# Minibinder variants against a STAS/SEC14 domain-containing protein

The target was a STAS/SEC14 domain-containing protein from Mariprofundus sp. EBB-1.

Target sequence: MGQQTVFSTFTGHVTNAEIIAHQNELRSDPKFNPDMFELMDCIGEVSVDHIVANVIGLVDRSPWGRVSRRAIIAPDPLIFGRSKIFQAYISHEHGNVSVFRGMNAARKWLYEGEGKS

Starting binder sequence: MSELIEKLKAAVESDDDDALYIAAKYVWDTFSPGEDEEDKEDFMEYVRDNPKDARVLFAELLAFLLANQ

The two are predicted to dock like this:
Amino acid sequence: MGQQTVFSTFTGHVTNAEIIAHQNELRSDPKFNPDMFELMDCIGEVSVDHIVANVIGLVDRSPWGRVSRRAIIAPDPLIFGRSKIFQAYISHEHGNVSVFRGMNAARKWLYEGEGKS
Amino acid sequence: MSELIEKLKAAVESDDDDALYIAAKYVWDTFSPGEDEEDKEDFMEYVRDNPKDARVLFAELLAFLLANQ
Repeated sequence: MGQQTVFSTFTGHVTNAEIIAHQNELRSDPKFNPDMFELMDCIGEVSVDHIVANVIGLVDRSPWGRVSRRAIIAPDPLIFGRSKIFQAYISHEHGNVSVFRGMNAARKWLYEGEGKS
Repeated sequence: MSELIEKLKAAVESDDDDALYIAAKYVWDTFSPGEDEEDKEDFMEYVRDNPKDARVLFAELLAFLLANQ
């Protein structure tokens, strides 16, 4: 069995409440393991709420372990830029988050450990 | 870290786009060291094309950093 990965797809307007609900669903799912990876697919048309303190506070309650890798795929420049700032909130104690413009680079980083620090 | 905080304050407290770009470079250098230069250029393009959005996010980052000094 290789590395287990949560695949999350975001389309349309994603609210802060939906982000919170997603994290709570993972935390309570008996199949979830904090050391899993996540691939967050924002390739489609996506918009998100403005990042606010309550979203930042959820980083402290993150269900993800220190060795997890979470890749955000954001070809849209606005989502890419916002995701880079979200990466700035994440410490190594909340897992590793990285942002990519395409699926191939994200998969390479998740499973081959190349590209991003 | 104190230099980043000073640059973020300058960007947030003014309409000066040069202050904004300086802050963006400090954010990148602090949180994305050693990453591809192409990705840095994409980040700087985001900031140039979305200055109001970037200022809002930098204001929230500044508040977070001050709360965690």

All structures and effects on binding described here were computed, and none has been tested experimentally.

1. The first variant, p.Ser32Met, was predicted to enhance binding. Ser32, in a binder loop, had hydrogen-bonded to target Lys84, whereas methionine lay against both Lys84 and Gln87. The longer, nonpolar side chain probably covered enough of their hydrocarbon portions to outweigh the loss of that bond and of a salt bridge between binder Glu35 and target Lys116. The mutation was carried forward.

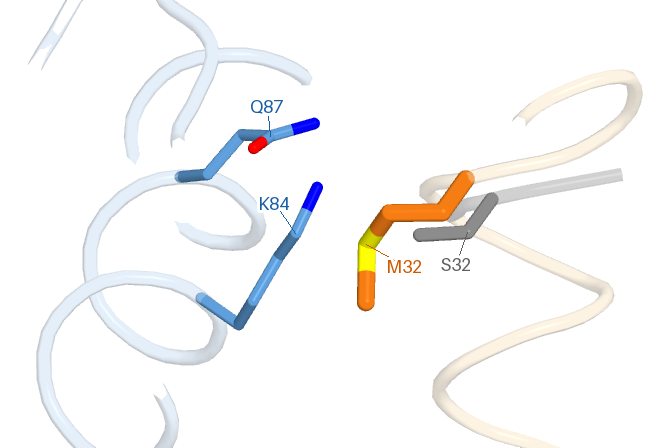
Binder p.Ser32Met beside target Lys84 and Gln87, with the old side chain in gray, the new one in orange and target residues in blue. The close-ups each come from a single predicted structure, whose polar contacts are dashed; the text follows the consensus of the predictions, so the two can differ.

2. Modeling p.Leu57Gln suggested essentially unchanged binding. Leu57, in binder helix 4, had rested against target His50, Arg82 and Ile85. Glutamine gave up Arg82 but kept the others and reached target Ile51, hydrogen-bonding to its backbone. The new polar bond may have offset the lost nonpolar contact. Leucine was retained.

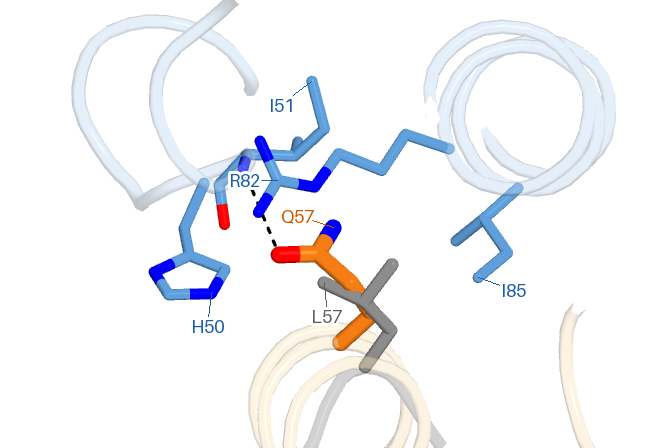
Binder p.Leu57Gln with target His50, Ile51, Arg82 and Ile85.

3. Following p.Glu35Arg, predicted affinity fell sharply relative to the best design so far. Glu35, in the same binder loop as Met32, had formed a salt bridge with target Lys84 and a hydrogen bond with Gln87. The variant could not be placed reliably on the target, so its contacts were unknown. Putting a positive charge beside the lysine plausibly turned attraction into repulsion, and the mutation was dropped.

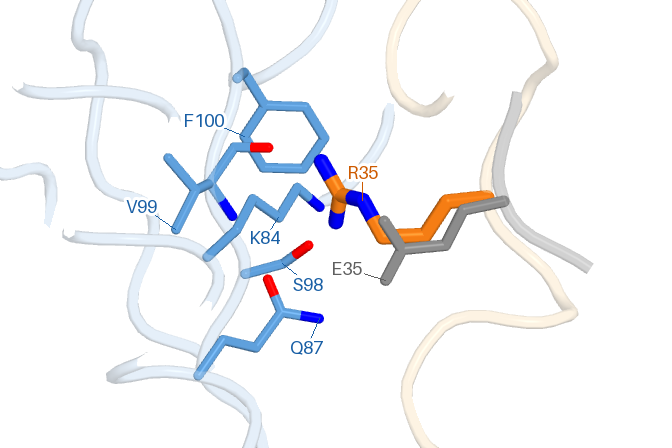
Binder p.Glu35Arg, laid onto the earlier design's pose, near target Lys84, Gln87 and Ser98 to Phe100.

4. The effect of p.Asp53Trp was a large reduction in predicted binding. Asp53, in binder helix 4, had hydrogen-bonded to target His50 and paired with the positive charge of Arg82. No dependable complex emerged with tryptophan, which is bulky and uncharged and was unlikely to replace those interactions. Aspartate was kept.

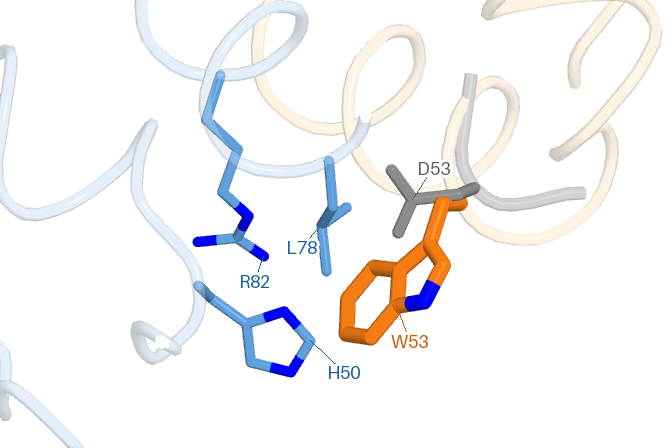
Binder p.Asp53Trp with target His50, Leu78 and Arg82.

5. For p.Asp53Val, the computed consequence for complex formation was a large loss. The binding mode was again uncertain. Valine is close to aspartate in size but can form neither the hydrogen bond to target His50 nor the salt bridge to Arg82, which suggested that bulk alone did not explain the tryptophan result. The mutation was discarded.

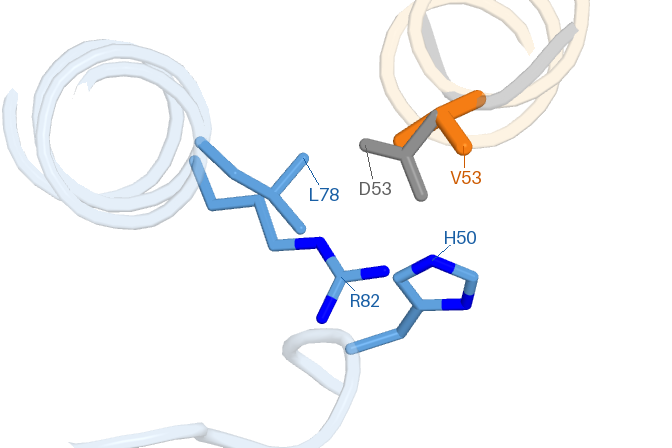
Binder p.Asp53Val, laid onto the earlier design's pose, near target His50, Leu78 and Arg82.

6. The call for p.Phe31Trp, p.Met32Gln and p.Glu60Tyr together was that predicted binding was far down. Previously, Phe31 in binder helix 2 had touched target Ala88, Met32 had covered Lys84 and Gln87, and Glu60 in binder helix 4 had shared a backbone hydrogen bond with target Tyr89. The variant had no well-defined position on the target. Larger rings may have crowded the interface, or glutamine may have undone the benefit of methionine, but the effects could not be separated. None was kept.

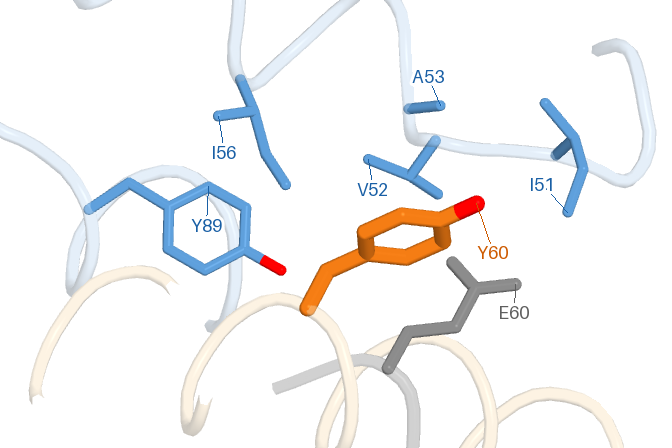
Binder p.Glu60Tyr with target Ile51, Val52, Ala53, Ile56 and Tyr89.

7. The next variant, p.Asp39Arg, was predicted to reduce binding. Asp39, in binder helix 3, had lain against target Phe80. The binder now adopted a different pose, in which arginine met target Ala53 and Ile56 and shared a backbone hydrogen bond with Tyr89. A positive charge may have been unwelcome at the original site, where the target presented Lys84 and Arg101. Aspartate stayed.

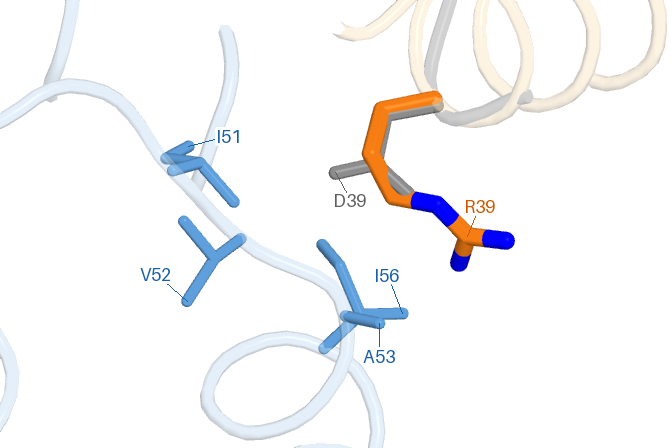
Binder p.Asp39Arg, with the old binder laid onto the new pose, near target Ile51, Val52, Ala53 and Ile56.

8. Modeling p.Asn50Asp, p.Val56Lys and p.Phe64Tyr together suggested poorer binding. Asn50, in a binder loop, had contacted target Leu78. In binder helix 4, Val56 had contacted target His50, and Phe64 had lain against target Ile56, Tyr89, His92 and Glu93. The variant's placement was too uncertain to assign new contacts. Introducing charges at uncharged contact points could have been costly, but no mutation was isolated, and the set was dropped.

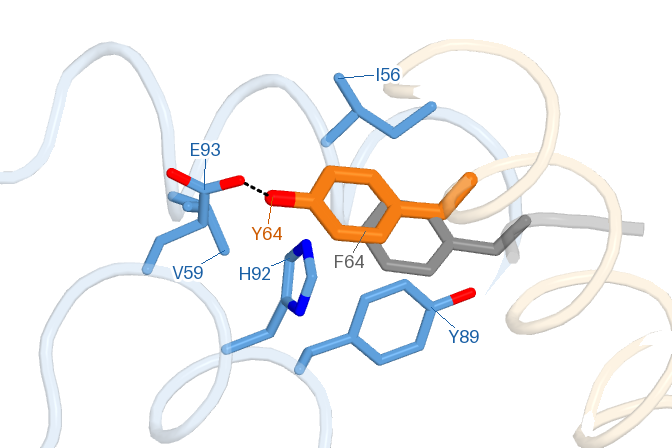
Binder p.Phe64Tyr with target Ile56, Val59, Tyr89, His92 and Glu93.

9. With p.Asp42Trp, predicted affinity increased over the best design so far. Asp42, in binder helix 3, had touched target Phe80 and formed a salt bridge with Arg101. Tryptophan lay against Pro77, Phe80 and Arg101 and hydrogen-bonded to the backbone of Pro75. Its broad ring, which carries a hydrogen-bond donor, apparently suited this patch better than a charge did. Binder Glu35 and Asp39 also gained salt bridges to target Lys116, and binder Phe43 gained contact with target Gly81. The mutation was carried forward.

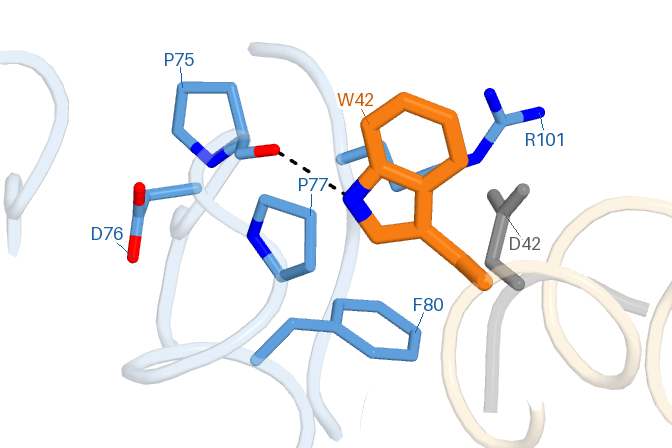
Binder p.Asp42Trp with target Pro75, Asp76, Pro77, Phe80 and Arg101.

10. What p.Asn68His did to predicted binding was essentially nothing. Asn68, near the end of binder helix 4, had made no persistent contact, and histidine only grazed target Asp60, His92 and Glu93. Binder Tyr46 meanwhile lost contact with target Pro77. Histidine, being mostly neutral, probably offered little to the acidic residues, and it was not adopted.

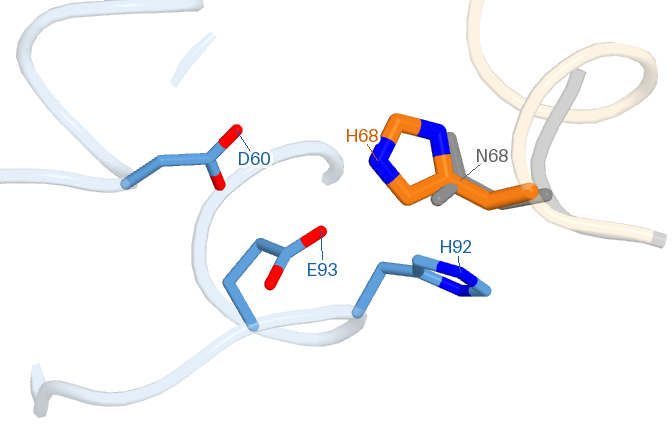
Binder p.Asn68His with target Asp60, His92 and Glu93.

11. For p.Glu38Ser, the modeled consequence was a large loss in binding. Glu38, in binder helix 3, had formed a salt bridge with target Arg101, and the serine variant gave no trustworthy complex. Serine lacks both the reach and the charge for that pairing, which may have mattered more once binder position 42 was no longer acidic. Glutamate was retained.

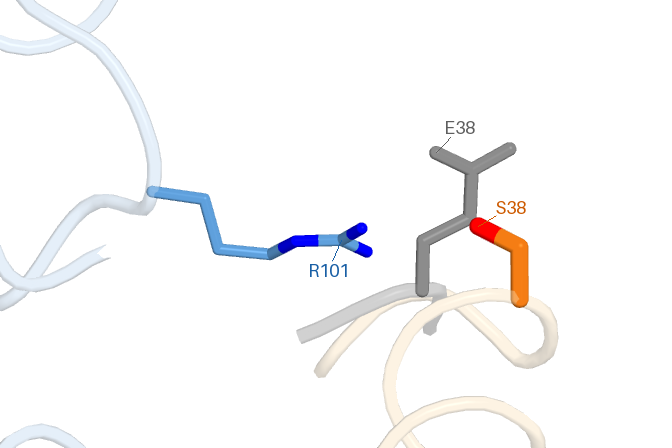
Binder p.Glu38Ser with target Arg101.

12. The call for p.Leu61Glu was a steep drop in predicted binding. Leu61, in binder helix 4, had shared a backbone hydrogen bond with target Tyr89, and no reliable arrangement was found with glutamate. Losing that bond was not an obvious explanation, since it involved backbone. More likely, a charged side chain was poorly tolerated beside the target's aromatic ring. The mutation was discarded.

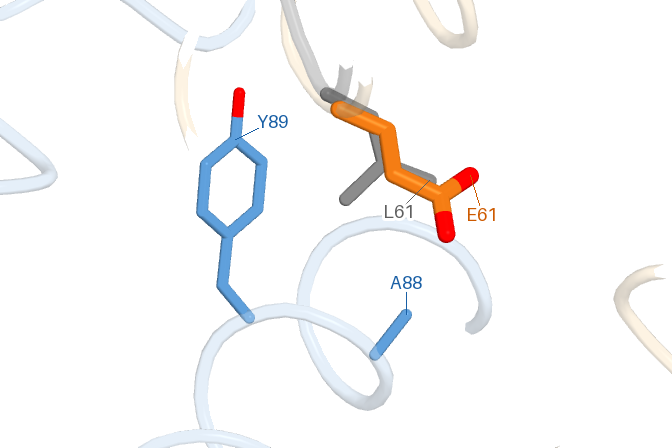
Binder p.Leu61Glu, laid onto the earlier design's pose, near target Ala88 and Tyr89.

13. The combination of p.Ala19Leu, p.Phe64Tyr and p.Asn68Arg was predicted to enhance binding. Position 19, in binder helix 2, had no lasting target contact before or after. Tyr64 kept the phenylalanine's contacts with target Ile56 and Tyr89 but not His92, and Arg68 brushed target Asp60 where asparagine had made no steady contact. Charge attraction may have helped, but these contacts did not clearly explain the gain, and no single mutation could be credited. Tyr64 had also been part of variant 8, so its effect could not be read from either set. All three were carried forward.

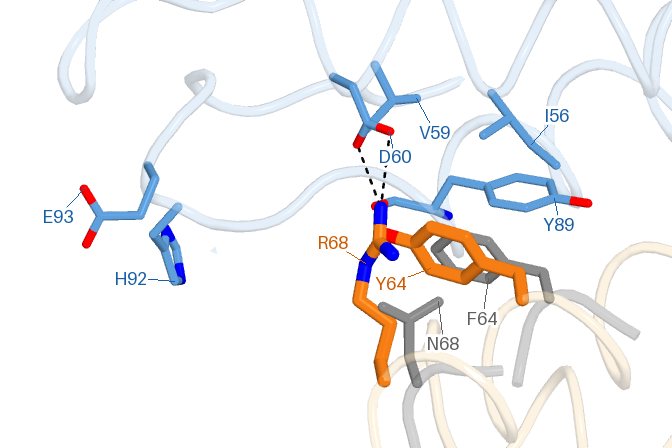
Binder p.Phe64Tyr and p.Asn68Arg with target Ile56, Val59, Asp60, Tyr89, His92 and Glu93.

14. Modeling the reversion p.Trp42Asp suggested poorer binding. Aspartate restored its salt bridge with target Arg101 and still touched Phe80, but the Pro77 contact and the hydrogen bond to the Pro75 backbone disappeared. Binder Asp39, Phe43 and Tyr46 also lost their interactions with target Arg101, Gly81 and Arg82, respectively. This agreed with variant 9 and suggested that tryptophan helped seat helix 3 as a whole. Trp42 was kept.

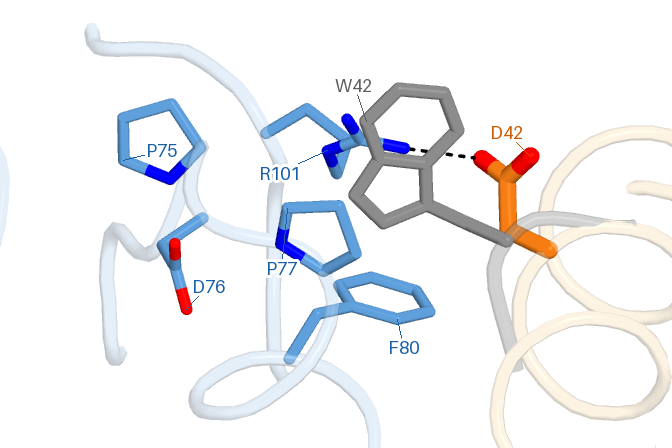
Binder p.Trp42Asp with target Pro75, Asp76, Pro77, Phe80 and Arg101.

15. Following p.Leu61Phe, predicted affinity rose above that of the best design so far. Phenylalanine preserved the leucine's side-chain contact and backbone hydrogen bond with target Tyr89 and extended to Ala88. Target His92 gained contacts with binder Phe31 and Leu65 and a hydrogen bond with binder Tyr64, although binder Tyr46 lost target Ile85. Taken with the glutamate result, this pointed to a nonpolar site that an aromatic ring filled more completely. The mutation was carried forward.

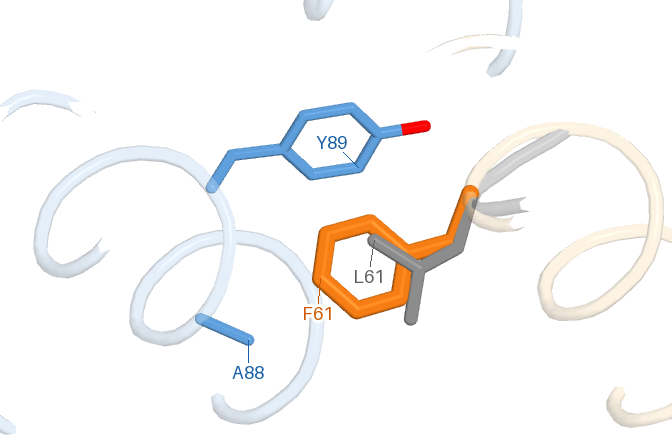
Binder p.Leu61Phe with target Ala88 and Tyr89.

16. The joint effect of p.Trp42Asp, p.Leu57Gln and p.Phe61Leu was a large reduction in predicted binding. Asp42 traded the interactions with target Pro75 and Pro77 for a salt bridge with Arg101, Gln57 exchanged target Arg82 for the Ile51 backbone, and Leu61 no longer reached target Ala88. Binder Asp53 gained target Leu78, but binder Phe31, Met32 and Glu38 lost target His92, Gln87 and Arg101, respectively. The single-mutation variants suggested that removing the aromatic rings was the main cost, though glutamine might have contributed in this background. The set was rejected.

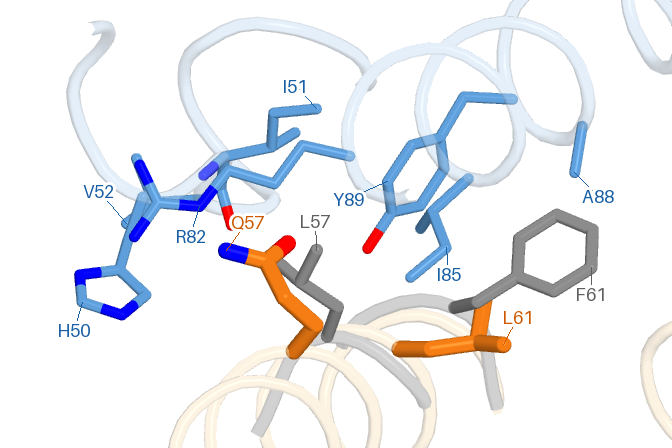
Binder p.Leu57Gln and p.Phe61Leu with target His50, Ile51, Val52, Arg82, Ile85, Ala88 and Tyr89.

17. For p.Asp53Glu, the computed consequence was a large loss in binding. Glutamate kept the salt bridge with target Arg82 and lay against that residue, but lost the hydrogen bond to His50. Binder Glu60 gained a backbone hydrogen bond with target Tyr89, while binder Trp42, Phe43 and Leu57 lost their interactions with target Pro75, Gly81 and Arg82, respectively. The extra methylene may have nudged the binder out of position. With the tryptophan and valine results, this implied that the site required both a negative charge and a short side chain. Aspartate was retained.

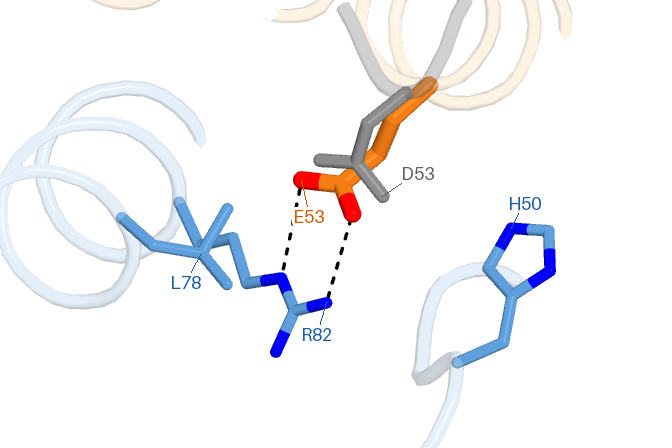
Binder p.Asp53Glu with target His50, Leu78 and Arg82.

The best design overall was variant 15, which carried p.Ala19Leu, p.Ser32Met, p.Asp42Trp, p.Leu61Phe, p.Phe64Tyr and p.Asn68Arg. It was predicted to bind far better than the starting design, and its interface was modeled with confidence.

Final binder sequence: MSELIEKLKAAVESDDDDLLYIAAKYVWDTFMPGEDEEDKEWFMEYVRDNPKDARVLFAEFLAYLLARQ

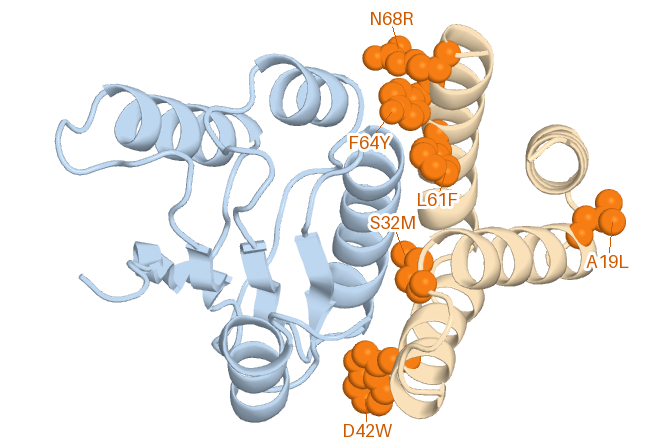
The whole final complex, with the target in pale blue, the binder in pale orange and side chains that differ from the start as orange spheres.

Overall, the predictions favored nonpolar and aromatic coverage of the target's helical surface from Pro77 to His92. The best-supported choices in the binder were tryptophan at position 42 against target Pro75, Pro77, Phe80 and Arg101, phenylalanine at 61 against Ala88 and Tyr89, and methionine at 32 across Lys84 and Gln87. Binder Trp28, Phe31, Phe43, Tyr46, Phe58 and Leu65 completed this surface but were not varied individually, while position 57 accepted leucine or glutamine. In the final model, binder Tyr64 hydrogen-bonded to target His92 and Glu93, and binder Arg68 formed salt bridges with target Asp60 and Glu93, although their separate contributions were unresolved.

The predictions also favored acidic binder residues opposite the target's positive charges: Glu35 at Lys84, Glu38 and Asp39 at Arg101, and specifically aspartate at 53 beside His50 and Arg82. They argued against arginine at binder positions 35 or 39, serine at 38, a negative charge at 61, a return to aspartate at 42, and either removing the charge or lengthening the side chain at 53.